A nanobody against a Pseudoalteromonas carrier domain

A serine, flanked by an aspartate and an exposed phenylalanine, sits at the start of a helix in the target, a carrier domain-containing protein from Pseudoalteromonas. The binder was a 125-residue nanobody, numbered sequentially here rather than by an antibody scheme. Every structure and binding effect described was computed, and none was measured.

Target sequence: MNSAELKSFFSDFLEQRGVEVAEGDIEQYNFVEEGALDSFELLSMILQIESQFGVKVTPSELMDESNAQLGALINTILAK

Starting nanobody: QVQLQESGGGLVQPGGSLRLSCAASGFTGSILLAGWFRQAPGKEREFVAASSSIFGVINYADSVKGRFTISTDNAKNTVYLQMNSLNSGDTAVYYCAATFLDSDGYLDENNAKYWGQGTQVTVSS

Modelled complex:
Amino acid sequence: MNSAELKSFFSDFLEQRGVEVAEGDIEQYNFVEEGALDSFELLSMILQIESQFGVKVTPSELMDESNAQLGALINTILAK
Amino acid sequence: QVQLQESGGGLVQPGGSLRLSCAASGFTGSILLAGWFRQAPGKEREFVAASSSIFGVINYADSVKGRFTISTDNAKNTVYLQMNSLNSGDTAVYYCAATFLDSDGYLDENNAKYWGQGTQVTVSS
Repeated sequence: MNSAELKSFFSDFLEQRGVEVAEGDIEQYNFVEEGALDSFELLSMILQIESQFGVKVTPSELMDESNAQLGALINTILAK
Repeated sequence: QVQLQESGGGLVQPGGSLRLSCAASGFTGSILLAGWFRQAPGKEREFVAASSSIFGVINYADSVKGRFTISTDNAKNTVYLQMNSLNSGDTAVYYCAATFLDSDGYLDENNAKYWGQGTQVTVSS
């Protein structure tokens, strides 16, 4: 598991839900401020991260302001 | 183990109101997401409303928006659905559903969606 794989995951996840973010912009994407994902989609994201990468992310970690930009969230996942 | 117990259903005239309650017990962590679904005769179960303070969201189905209000009493682990301006299209069995976190705040293998027994709401003219 590396940064590139996680960026691709988040880009694909957002695209499947109708949110297009260029790969060069993915680290700055702020899913909390953008508000594009509902509660079921946020739950699905946590479950898919565990399924694909074997890493558990709590709902509180996902919604933490320090992880609001995807670049920061990716670093949190890699540190696990 | 985990139980969801619904109450408050009944027979009501069009334009009337009912308040449904769902008491959750038997869990060790916390409620991540709780909500209401309904199933009318001959139809599939459909989403009504959901609430999560952890995700910071409340969602409603378009058909009930502005008429129904979901709320929670965290001290009692109880979820409510206030239903106003009821019409015949709201006649259904209403189910409470919830997803839980363990004591460490994780979704675990036992976080399967839990359902109550259902409570009948009948709107008749």

Initially, the binder's CDR2 loop met that serine, target Ser39, while CDR1 and the framework helped cover target Phe40. Each round made substitutions in the parent, the best nanobody so far.

1. When Ala50Gln + Phe55Tyr + Leu101Val was introduced, predicted binding weakened. In CDR2, Ala50 had touched target Phe40, and Phe55 had lain against target Leu42, Leu43 and Ile46; in CDR3, Leu101 had met target Pro59. Adding polar groups at greasy contacts may have been costly, but the variant had no reliable pose to examine.

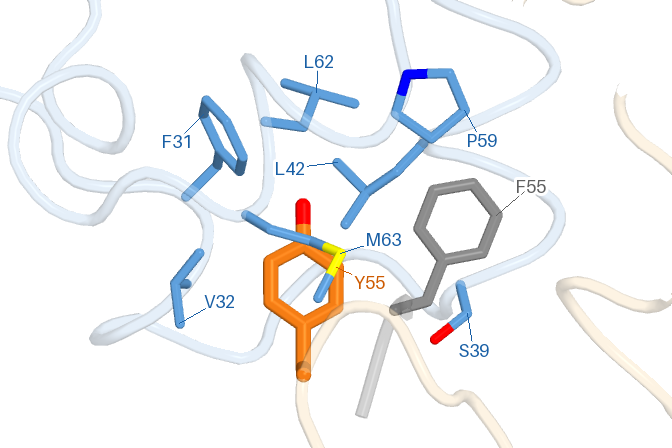
Phe55Tyr near target Leu42, Pro59 and Met63, with the old side chain gray, the new one orange and target residues blue. These views use one predicted model apiece and draw its polar contacts as dashes; the text goes by what most predictions agree on, which may be fewer bonds.

2. Under Ser52Leu + Ser53Arg + Phe55Trp, predicted affinity rose, giving a new parent. The pose shifted. Neither CDR2 serine had made steady contact, but Leu52 now reached target Ser39 and Leu42, and Arg53 reached target Met63. Trp55 settled among target Phe31, Val32, Leu42, Asn67 and Ala68 and hydrogen-bonded to the target's Leu62 backbone. An indole offers both a broad nonpolar face and a donor, which plausibly suited this pocket.

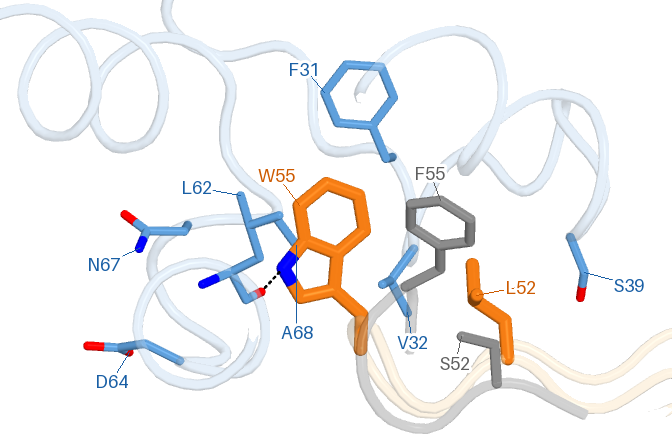
Phe55Trp and Ser52Leu near target Phe31, Val32, Ser39 and Leu62, with the old binder laid onto the new pose.

3. For Tyr106Thr + Glu109Val + Ala112Tyr, all in CDR3, the computed verdict was detrimental. Tyr106 had stretched along target Lys56, Val57 and Thr58, whereas the short threonine only grazed Lys56. Val109 gained target Leu47 and Tyr112 gained target Phe40, apparently too little to offset this and other lost packing.

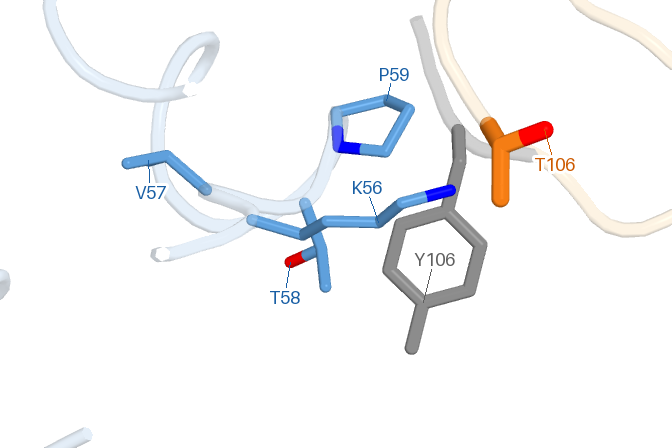
Tyr106Thr beside target Lys56, Val57, Thr58 and Pro59.

4. Once Leu32Arg + Arg53Lys + Tyr106Val was introduced, the modelled interaction weakened sharply. No dependable pose emerged. The substitutions put a charge in CDR1 where Leu32 had brushed target Leu43, shortened the side chain meeting target Met63, and removed the ring beside target Lys56. Any of these could have contributed.

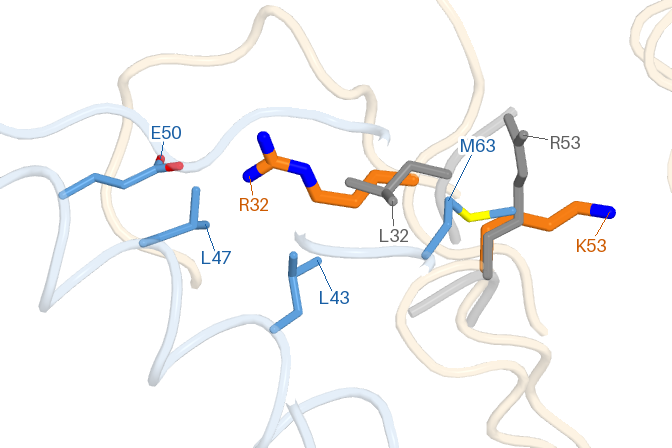
Leu32Arg and Arg53Lys with target Leu43, Leu47, Glu50 and Met63.

5. The Leu52Val + Gly105Glu + Lys113Leu variant was predicted to outperform the parent and replaced it. Val52 kept target Ser39 but lost Leu42, which binder Ile54 picked up. In CDR3, Glu105 rested on target Pro59, which glycine had only skimmed, while position 113 still made no steady contact. These small shifts did not clearly explain the gain.

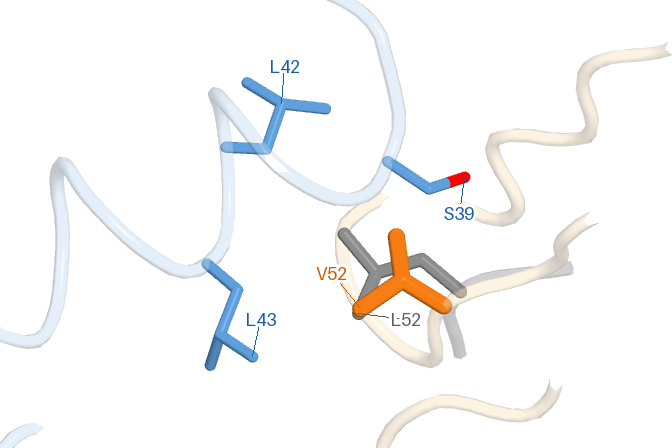
Leu52Val beside target Ser39, Leu42 and Leu43.

6. In silico, the affinity of Tyr106Thr + Glu109Val + Ala112Tyr was on par with that of the parent, which was retained. Tyr106 now had only target Lys56 to lose, and Tyr112 lay on target Leu43 and Leu47. That may be why the substitutions of round 3 cost less in this background.

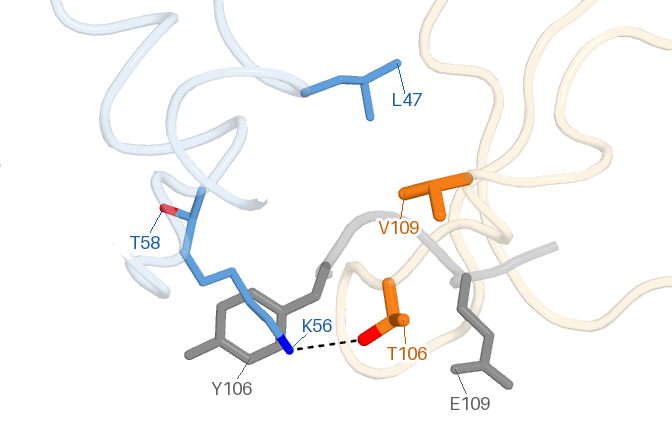
Tyr106Thr and Glu109Val with target Leu47, Lys56 and Thr58.

7. When Arg53Ser + Trp55Phe + Glu105Gly restored the starting residues at those positions, predicted binding was greatly weakened, leaving no trustworthy pose. Arg53 had been peripheral and Glu105 had met only target Pro59, but Trp55 had filled the pocket. Phenylalanine is smaller and lacks a side-chain donor for the target's Leu62 backbone, making it the likeliest, though unproven, cause.

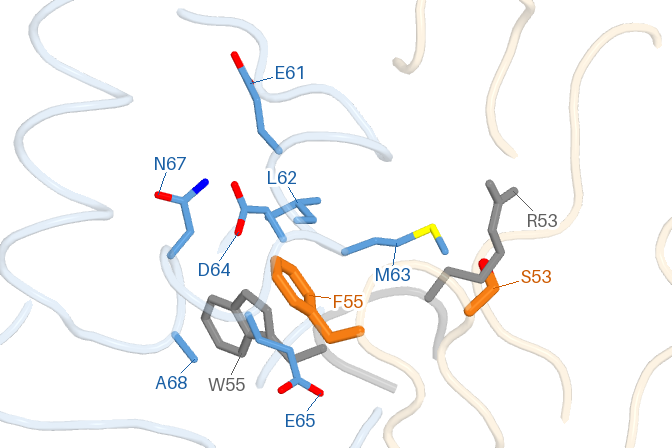
Trp55Phe and Arg53Ser near target Leu62, Met63, Asn67 and Ala68, with the variant laid onto the parent's pose.

8. Under Val52Leu + Leu101Phe + Glu105Asp, predicted affinity hardly moved, and the parent stayed. Leu52 regained target Leu42, and the larger Phe101 spanned target Pro59 and Met63. However, the shorter Asp105 left Pro59, and Trp55 lost target Met45 and its backbone-to-backbone hydrogen bond with Leu62. Gains and losses perhaps cancelled.

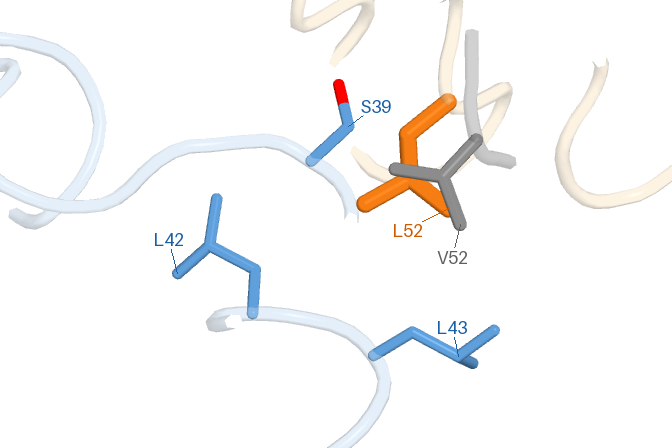
Val52Leu beside target Ser39, Leu42 and Leu43.

9. For Val52Tyr + Val57Ala + Leu107His, the computed effect was strongly detrimental, and the pose was unresolved. Tyrosine may have crowded target Ser39, where valine had fitted. Alanine offered less surface to target Leu42, and histidine brought polarity where Leu107 had lain against target Leu47 and Glu50.

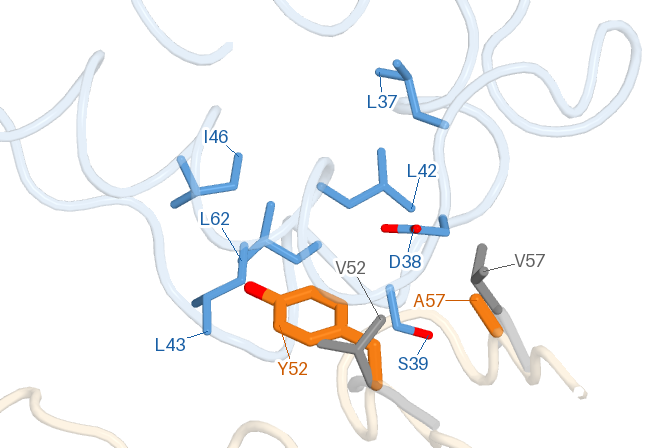
Val52Tyr and Val57Ala near target Asp38, Ser39 and Leu42, with the variant laid onto the parent's pose.

10. Once Val52Leu + Ile54Phe + Leu101Phe was introduced, the modelled interaction strengthened, and this variant became the parent. Leu52 again reached target Leu42. Phe54 kept target Leu43 and Leu62 but traded Leu42 for Met63, which Phe101 also met; methionine packs well against aromatic rings. Binder Asp104 gained hydrogen bonds to target Thr58 and Ser60. The contrast with round 8 suggested a role for Phe54, although that variant had also replaced Glu105.

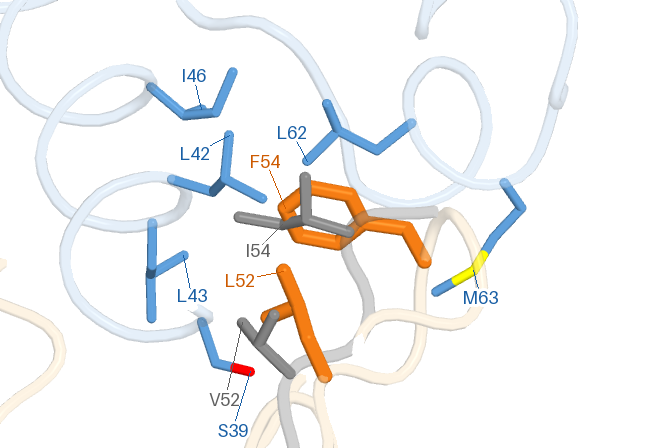
Ile54Phe and Val52Leu with target Ser39, Leu42, Leu43, Leu62 and Met63.

11. The Phe54Ile + Phe101Leu + Ala112Phe variant was predicted to perform far worse than the parent. Ile54 retained only target Leu62 and Leu101 only target Pro59, so both let go of Met63. The Asp104 hydrogen bonds vanished, and Phe112 found no steady partner. This supported the value of the two lost rings without separating them.

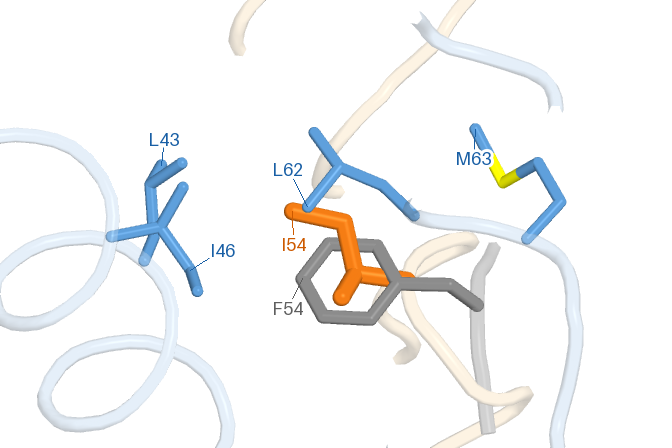
Phe54Ile beside target Leu43, Ile46, Leu62 and Met63.

12. In silico, the affinity of Val57Arg + Tyr106Lys + Leu113Phe declined steeply, with no credible pose. Binder Val57 had touched target Leu42, and Leu113 had by now reached target Phe40. Tyr106 had lain on target Lys56 and Pro59 and hydrogen-bonded to the target's Val57 backbone. Positive charges beside a leucine and a lysine were plausibly unwelcome.

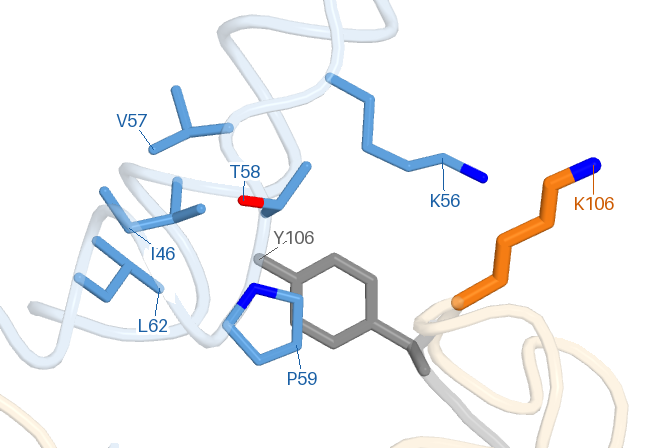
Tyr106Lys near target Lys56, Val57 and Pro59, with the variant laid onto the parent's pose.

13. When Ala50Arg + Phe101Glu + Leu113Lys was introduced, predicted binding fell greatly. Arg50 touched target Ser39 and Phe40, but Lys113 and framework residues Phe37 and Phe47 all lost Phe40. Glu101 kept target Pro59 without reaching Met63. Charged side chains seemed poor covers for these nonpolar surfaces.

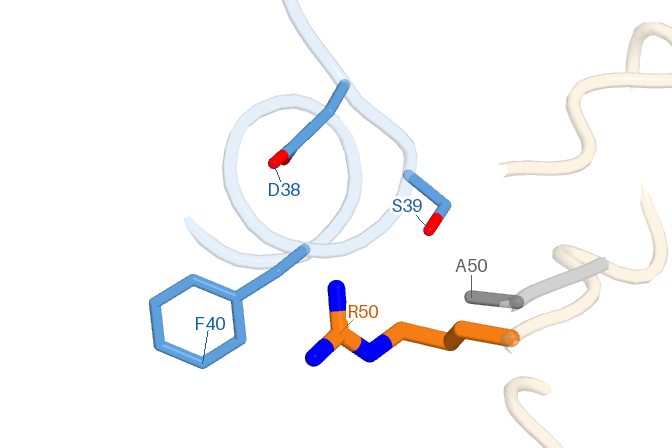
Ala50Arg beside target Asp38, Ser39 and Phe40.

14. Under Leu33Ile + Phe54Asn + Leu113Trp, predicted affinity dropped markedly. In CDR1, Ile33 kept target Ser39 and Leu43 but lost Phe40. Trp113 still met Phe40, while binder Phe47 and Ala50 slipped off it. The small, polar Asn54 held target Met63 but released Leu43 and Leu62. Thinner packing in both regions probably mattered.

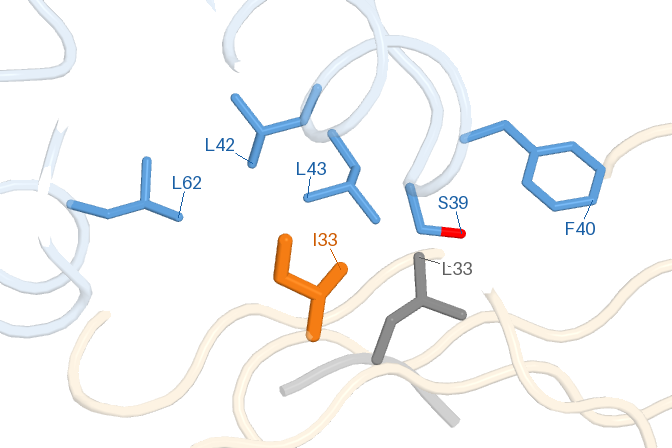
Leu33Ile beside target Ser39, Phe40 and Leu43.

15. For Leu33His + Val57Arg + Asn59Tyr, the computed verdict was severely detrimental, and no convincing pose remained. Asn59 of CDR2 had hydrogen-bonded to both the side chain and backbone of target Ser39, an arrangement tyrosine was unlikely to copy. The other substitutions put polar groups where Leu33 had met target Phe40 and binder Val57 had met target Leu42.

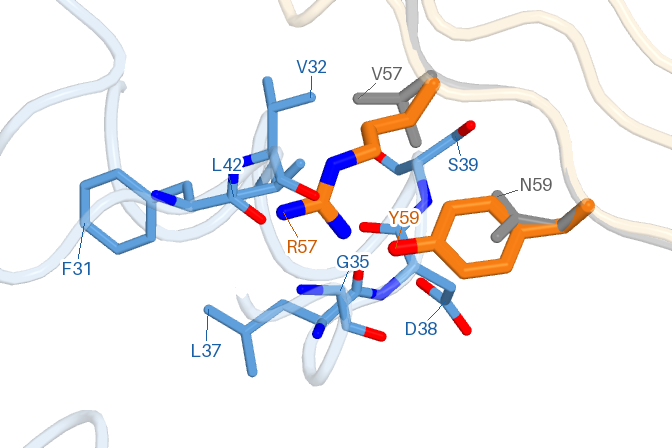
Asn59Tyr and Val57Arg near target Asp38, Ser39 and Leu42, with the variant laid onto the parent's pose.

16. Once Leu33Ile + Phe54Pro + Tyr106Phe was introduced, the modelled interaction weakened drastically, without a reliable pose. Proline removed the aromatic contact with target Leu43, Leu62 and Met63 and may have distorted CDR2. Phe106 lacked the hydroxyl that presumably bonded to the target's Val57 backbone, and Ile33 had previously failed to reach target Phe40.

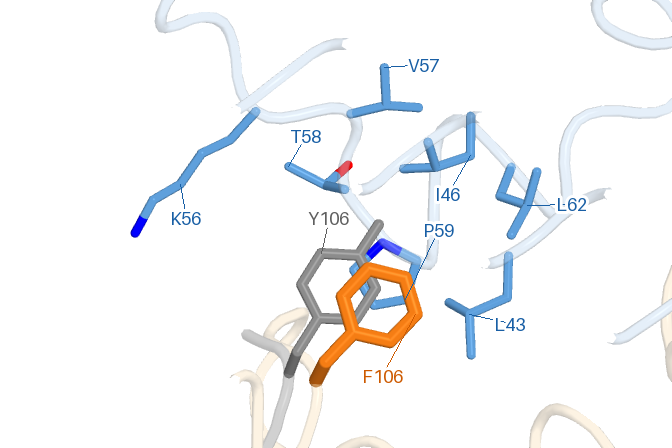
Tyr106Phe near target Lys56, Val57, Thr58 and Pro59.

The best design came from round 10 and carried Ser52Leu + Ser53Arg + Ile54Phe + Phe55Trp + Leu101Phe + Gly105Glu + Lys113Leu. It was predicted to bind far better than the starting nanobody, with a confidently modelled interface.

Final nanobody: QVQLQESGGGLVQPGGSLRLSCAASGFTGSILLAGWFRQAPGKEREFVAASLRFWGVINYADSVKGRFTISTDNAKNTVYLQMNSLNSGDTAVYYCAATFFDSDEYLDENNALYWGQGTQVTVSS

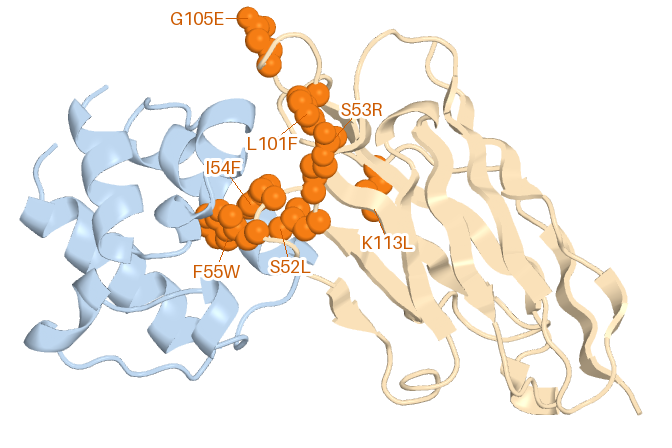
The final complex, with the target pale blue, the binder pale orange and side chains differing from the start as orange spheres.

Although no substitution was tested alone, the predictions favored a nonpolar core with precise hydrogen bonds around it. In the binder, that meant tryptophan at 55 for the pocket by target Phe31, Val32 and Leu42, phenylalanines at 54 and 101 around target Met63, and leucine or valine at 52. Target Phe40 was best enclosed by binder Leu33, Phe37, Phe47, Ala50 and Leu113. Among the binder's polar groups, Asn59 served target Ser39, Asp104 served target Thr58 and Ser60, and Tyr106 served the target's Val57 backbone. The predictions disfavored variants that shrank the aromatic side chains at 54 and 55, crowded target Ser39, or placed charge against target Phe40 and Leu42.